Designing a minibinder for a DUF7455 domain

How can a small protein cover a surface on which greasy and charged side chains lie close together? Burying nonpolar groups is generally favorable, but a charge stripped of water needs a polar partner. The DUF7455 domain-containing protein from Actinomycetota poses this problem for an 88-residue minibinder. All structures and binding effects described here are computed, and none has been tested by experiment.

Target sequence: MAQTLLASTYLGALDRCDRCGAQAYVRAVLAAGELLFCAHHGREYGEKLSRDALLVEDNSSVLRSSSGSAAA

Starting binder: SNHKKFLDSLLFIDKNGIIVMIEVYEEDGKFILIEFDNKGNYEEMEFSSFFEMIEYILNKFGKDDFKVYLEILALAKNVFKKLEELKQ

Predicted complex (target, then binder):
């Protein structure tokens, strides 16, 4: 059960931001389902999602590790 | 990028169980409404007045759902407060 939930929370290349269509890294769970967001829109809606979603799963830290190669 | 100023947003579940986000912006005296949902739908609309925009939202989403209706009124209140802040 726990491993299935971890696998289901992984967002890959086929998971698209509901706002703009870019790859999704943020999942907002509501009673009726979920919204998916890219890192940009996940940050932009952060306060709203924190208040209104049942759960927010933010995997955008993977972008900082990958896209921060120049900084690292 | 085009002087677009975010005013407020509302996240709700419609009467059909679809998760809907609406966003309201102001740009050059006009109001921009963006709607999207978790089913792949996206729309952007422009209104010349605050009242026209709120009436549109109420008619589309609030007509048959009193809880959503009340949330739209709260959105209208928040947008109005933000517009007052932008007057300086």
């Amino acid at each position: 059960m726990a491993q299935t939930l971890l696998a289901s929370t992984y967002l890959g290349a086929l998971d698209r931001c509901d706002r703009c269509g870019a790859q999704a890294y943020v999942r907002a769970v509501l009673a009726a389902g979920e919204l998916l967001f890219c890192a940009h829109h996940g940050r932009e809606y952060g306060e709203k999602l924190s208040r209104d979603a049942l759960l927010v799963e933010d995997n955008s830290s993977v972008l900082r590790s990958s896209s921060g190669s120049a900084a690292a | 990028s085009n002087h677009k100023k975010f005013l407020d947003s509302l996240l709700f579940i419609d009467k059909n169980g679809i998760i809907v986000m609406i966003e309201v912006y102001e740009e050059d005296g006009k109001f921009i409404l963006i709607e999207f949902d978790n089913k792949g739908n996206y729309e952007e609309m422009e209104f010349s007045s605050f009242f026209e925009m709120i009436e549109y939202i109420l008619n589309k989403f609030g007509k048959d759902d009193f809880k959503v209706y009340l949330e739209i009124l709260a959105l209208a209140k928040n947008v109005f407060k933000k517009l007052e802040e932008l007057k300086q």

The target offers Leu30, Leu35 and Phe37 on strands, Asp18, Arg19 and Ala32 in loops, and Glu44, Tyr45, Lys48 and Asp52 on helical segments. Each round makes swaps in the template, the best binder so far, and is compared with it. Swapped positions always belong to the binder.

Round 1. The swaps p.Phe50Leu and p.Phe80Glu are predicted to be tolerated, with little change in binding. These positions, in the first and second helices, make no lasting target contact before or after, which may explain the indifference. The template stays.

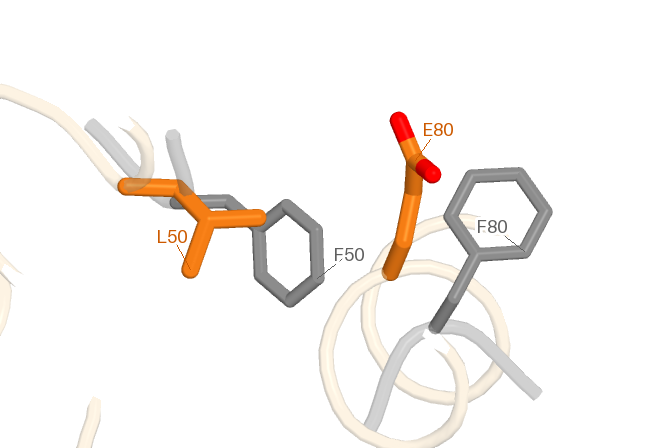
Swaps p.Phe50Leu and p.Phe80Glu, with old side chains gray and new ones orange; target residues, blue in close-ups, are too distant to appear. The close-ups each come from a single predicted structure, whose polar contacts are dashed; some don't hold up in repeat predictions, and the text doesn't count them.

Round 2. With p.Leu11Gln and p.Phe36Gly, predicted affinity decreases sharply, and no reliable complex emerges. In the template, first-strand Leu11 rests against target Leu30 and Lys48, while third-strand Phe36 meets target Asp18, Arg19, Phe37 and Tyr45. One swap adds polarity and the other removes a ring, so either could be responsible. Neither is kept.

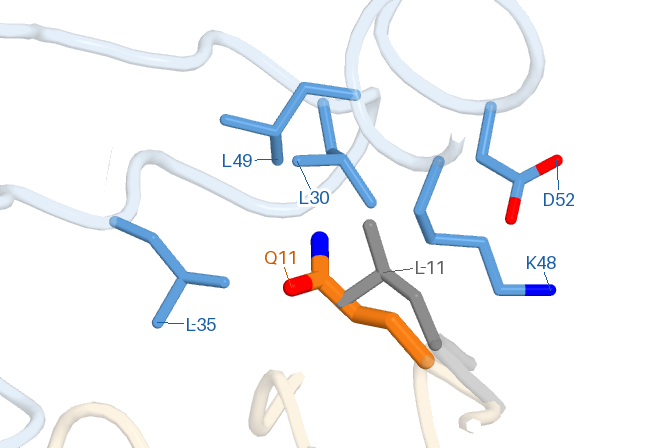
Swap p.Leu11Gln overlaid on the template pose, near target Leu30, Leu35 and Lys48.

Round 3. Combining p.Ile19Met and p.Phe36Tyr is predicted to weaken binding greatly, and the pair is dropped. Second-strand Ile19 lies against target Leu30 and the stretch from Ala32 to Leu35; the variant has no dependable placement. A longer chain at 19 or an added hydroxyl at 36 may fit poorly.

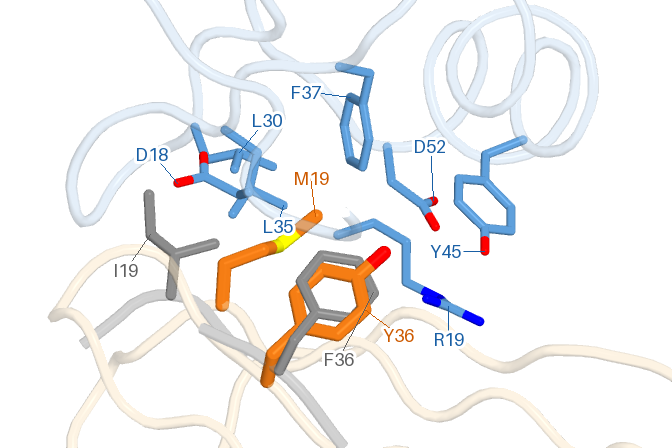
Swaps p.Ile19Met and p.Phe36Tyr near target Arg19, Leu30, Leu35, Phe37 and Tyr45.

Round 4. On its own, p.Leu11Glu is predicted to be severely damaging and is discarded. The model no longer settles on a binding arrangement. Although target Lys48 could offer a countercharge, placing a carboxylate against target Leu30 probably costs too much.

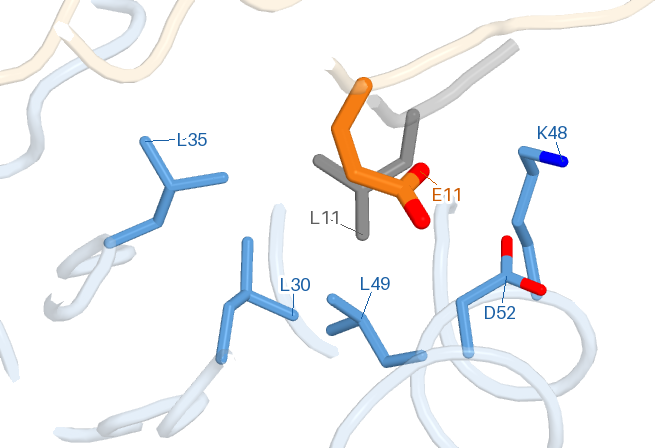
Swap p.Leu11Glu near target Leu30, Lys48 and Asp52.

Round 5. A binder carrying p.Ile34Arg and p.Asn38Tyr is predicted to bind much more weakly. Third-strand Ile34 normally leans on target Arg19, and loop residue Asn38 hydrogen-bonds to the backbone of target Glu34. Charge repulsion or loss of that bond could explain why no convincing complex forms. The template stands.

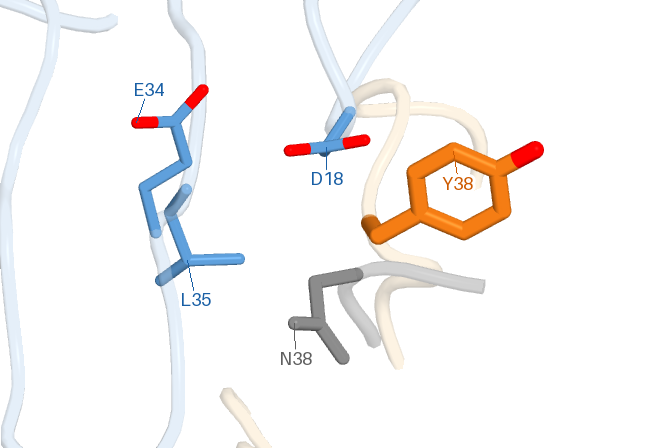
Swap p.Asn38Tyr overlaid on the template pose, near target Asp18, Glu34 and Leu35.

Round 6. Introducing p.Leu11Tyr and p.Asn38Trp is predicted to weaken binding drastically, so neither carries forward. The binder's position becomes uncertain. Large rings may be hard to accommodate where Leu11 meets target Leu30 and Asn38 reaches the target backbone.

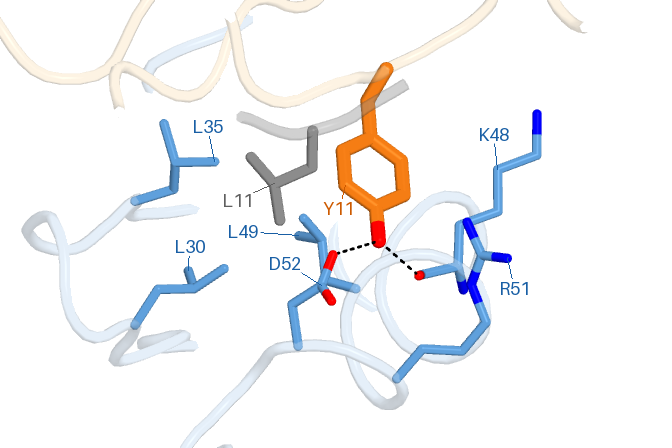
Swap p.Leu11Tyr near target Leu30, Leu35 and Lys48.

Round 7. With p.Glu23Asp, predicted affinity increases, and the variant becomes the template. This second-strand acid keeps its salt bridge to target Arg19 and its hydrogen bond to target Tyr45, while giving up packing against the arginine. Binder Tyr25 also gains a hydrogen bond to target Arg19. The shorter side chain may hold the same polar partners with less flexibility to lose.

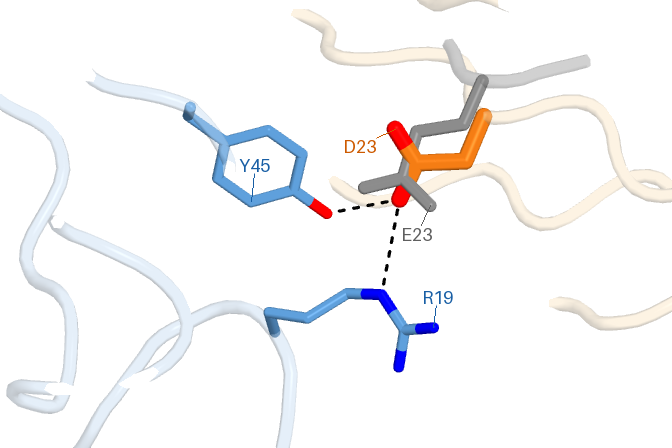
Swap p.Glu23Asp beside target Arg19 and Tyr45.

Round 8. Together, p.Ser9Val and p.Ile19Val are predicted to strengthen binding, and both enter the template. First-strand position 9 trades a backbone hydrogen bond to target Lys48 for packing against target Tyr45 and Lys48. Val19 keeps the isoleucine's partners except target Glu34. Binder Met21 gains target Leu35 and Phe37, and binder Lys67 pairs with target Asp52, although binder Leu11 leaves Lys48. Valine suits strands and may improve the nonpolar fit, but the swaps' contributions cannot be separated.

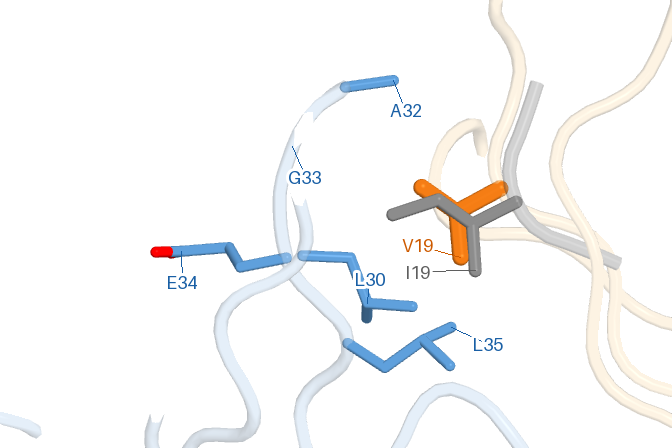
Swap p.Ile19Val beside target Leu30 and Ala32 through Leu35.

Round 9. The pair p.Lys5Glu and p.Val68Ile is predicted to leave binding essentially unchanged, and the template remains. Neither position, in the first strand and second helix respectively, holds a persistent target contact in either design. The bridge from binder Lys67 to target Asp52 disappears, suggesting that it contributes little.

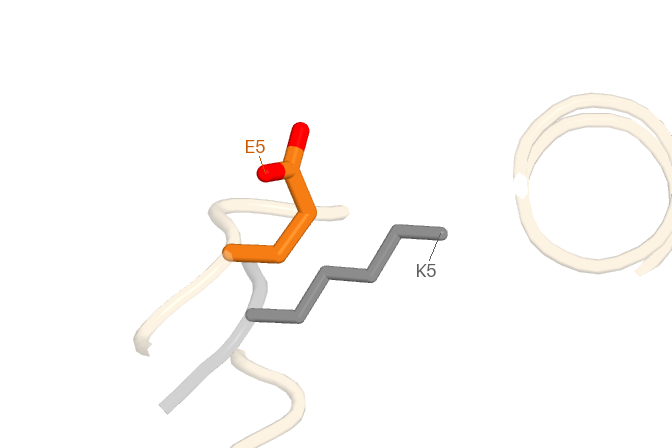
Swap p.Lys5Glu, with no target residue near enough to draw.

Round 10. When p.Lys5Glu accompanies p.Phe61Tyr, predicted affinity decreases, and both are set aside. Neither position 5 nor first-helix position 61 engages the target before or after. The Lys67 bridge goes again, and binder Glu71 loses both its bridge to target Lys48 and its unfavorable proximity to target Asp52. The effect seems indirect, and the contacts do not settle its cause.

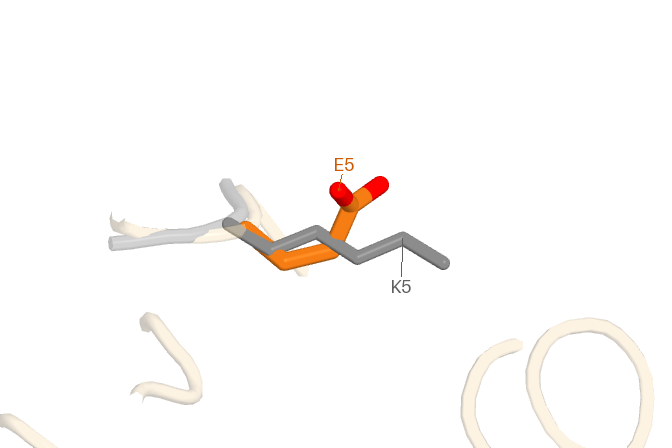
Swap p.Lys5Glu, without any target residue in drawing range.

Round 11. The variant with p.Phe36Asn and p.Tyr42Leu is predicted to bind far more weakly and is not retained. Asn36 only grazes target Arg19, abandoning the ring's other partners, and fourth-strand position 42 loses its slight contact with that arginine. The binder shifts, drawing its Leu11 and Val19 off target Leu30. A new bridge from binder Asp8 to target Arg51 apparently cannot compensate.

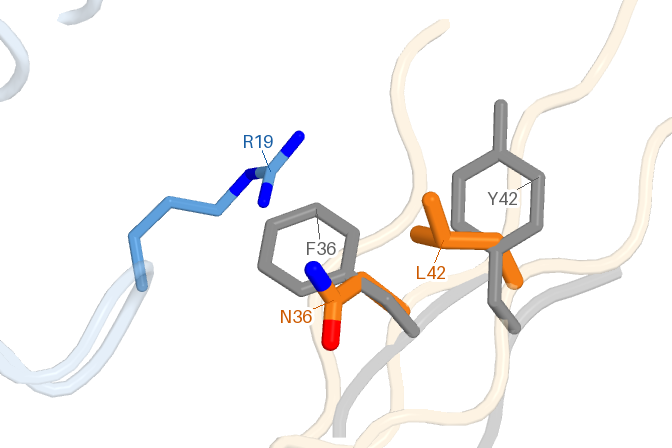
Swaps p.Phe36Asn and p.Tyr42Leu near target Arg19, with the old binder overlaid on the new pose.

Round 12. The single swap p.Phe36Ser is predicted to be highly damaging, leaving the template in place. Serine scarcely reaches target Arg19, and the binder again slides away from target Leu30. This isolates position 36: its ring appears to fill the space among target Asp18, Arg19, Phe37 and Tyr45 and to keep the wider interface aligned.

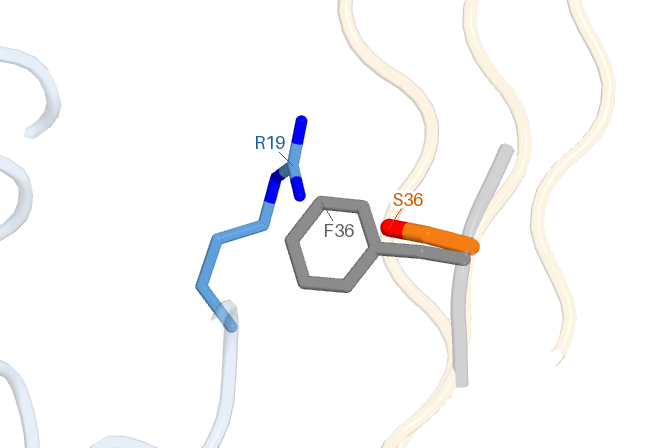
Swap p.Phe36Ser near target Arg19, with the old binder overlaid on the new pose.

Round 13. With p.Ile34Lys and p.Asn38Gln, predicted affinity falls steeply, and both are rejected. Lys34 replaces nonpolar contact with a positive charge beside target Arg19. Gln38 touches target Leu35 but loses the hydrogen bond to the target Glu34 backbone. As in round 5, either change is a plausible cause.

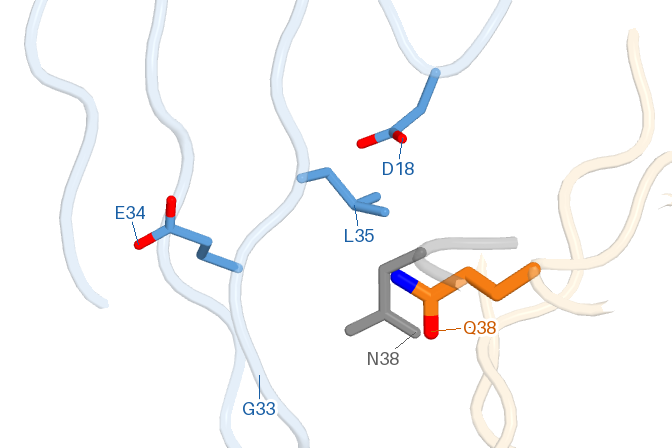
Swap p.Asn38Gln near target Asp18, Gly33, Glu34 and Leu35.

Round 14. Pairing p.Leu10Ala with p.Tyr25Lys is predicted to be advantageous, giving a new template. First-strand position 10 only brushes target Lys48 either way. Second-strand Lys25 replaces a hydrogen bond to target Arg19 with a nearby like charge, so the local contacts do not explain the gain. The benefit may arise elsewhere: binder Phe6 now meets target Glu44 and Tyr45, and binder Leu11 regains target Lys48, though the Lys67 bridge is lost.

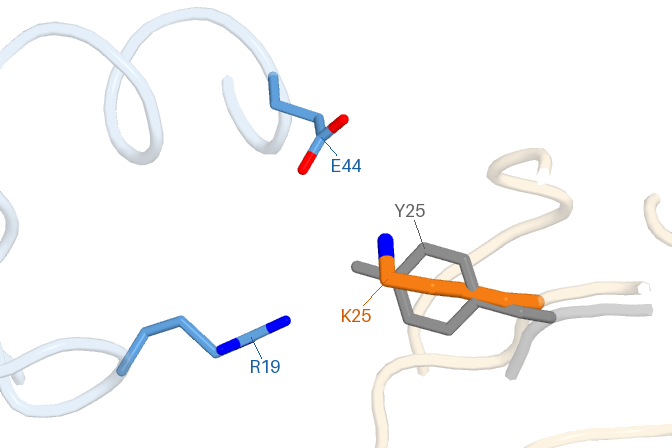
Swap p.Tyr25Lys near target Arg19 and Glu44.

Round 15. The swap p.Asp23Val is predicted to weaken binding profoundly and is not adopted. No trustworthy complex remains. Valine removes an acid near target Glu44, but it can neither pair with target Arg19 nor hydrogen-bond to target Tyr45. Since both glutamate and aspartate support a complex, the carboxylate appears essential to the fit.

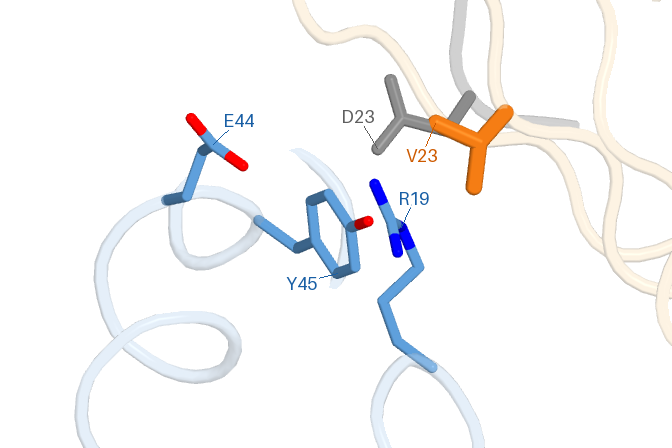
Swap p.Asp23Val overlaid on the template pose, near target Arg19, Glu44 and Tyr45.

Round 16. A design with p.Ile13Val and p.Lys25Asn is predicted to bind much more weakly, so the template holds. First-strand Ile13 covers target Ala32, which valine might not reach, while asparagine removes the like charge beside target Arg19. These modest changes do not readily explain why the binder finds no clear placement.

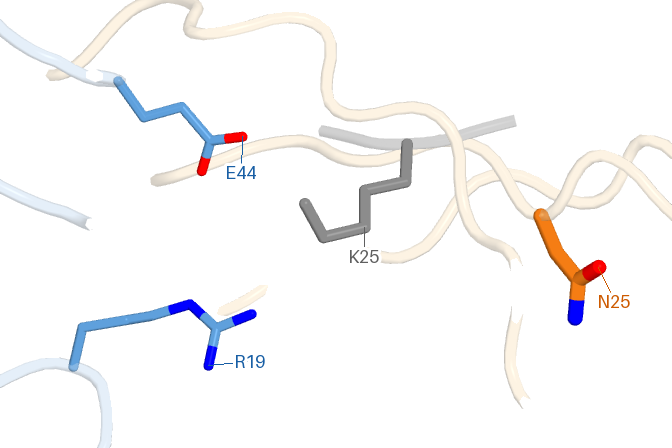
Swap p.Lys25Asn overlaid on the template pose, near target Arg19 and Glu44.

Round 17. Under p.Ile34Val and p.Phe36Met, predicted affinity decreases greatly, and neither is kept. Val34 still contacts target Arg19. Met36 retains target Asp18, Arg19 and Phe37 but exchanges Tyr45 for Leu35. A flexible chain may substitute poorly for a flat ring, although the smaller residue at 34 could also contribute.

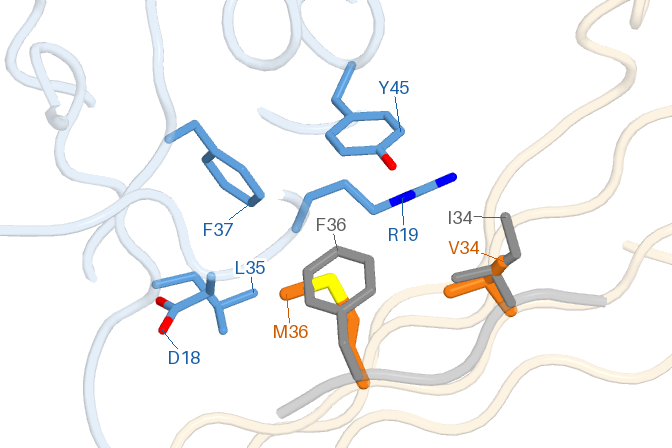
Swaps p.Phe36Met and p.Ile34Val near target Asp18, Arg19, Leu35, Phe37 and Tyr45.

The best design is the template from round 14, carrying p.Ser9Val, p.Leu10Ala, p.Ile19Val, p.Glu23Asp and p.Tyr25Lys. It is predicted to bind much more tightly than the starting binder, through a confidently modeled interface.

Final binder: SNHKKFLDVALFIDKNGIVVMIDVKEEDGKFILIEFDNKGNYEEMEFSSFFEMIEYILNKFGKDDFKVYLEILALAKNVFKKLEELKQ

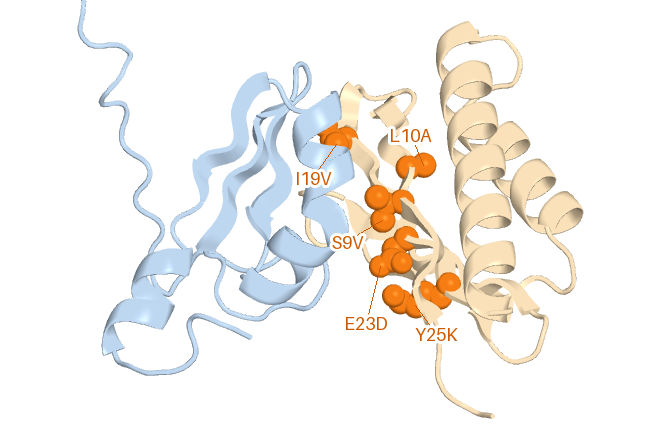
The final complex, with the target pale blue, the binder pale orange and side chains that differ from the start as orange spheres.

For this target, the predictions favor a largely nonpolar binder sheet with precisely placed polar groups. Single swaps give the firmest support to phenylalanine at 36 against target Arg19, Phe37 and Tyr45, leucine at 11 against target Leu30, and an acid at 23, preferably aspartate, linking target Arg19 and Tyr45. Binder Phe6, Val9, Ile13, Val19 and Met21 extend the nonpolar cover. Paired swaps suggest, less certainly, keeping Ile34 against target Arg19 and Asn38 at the target Glu34 backbone. The predictions argue against charge at 11, a small polar residue at 36 and loss of the acid at 23, and more tentatively against positive charge at 34 or bulky rings at 11 and 38.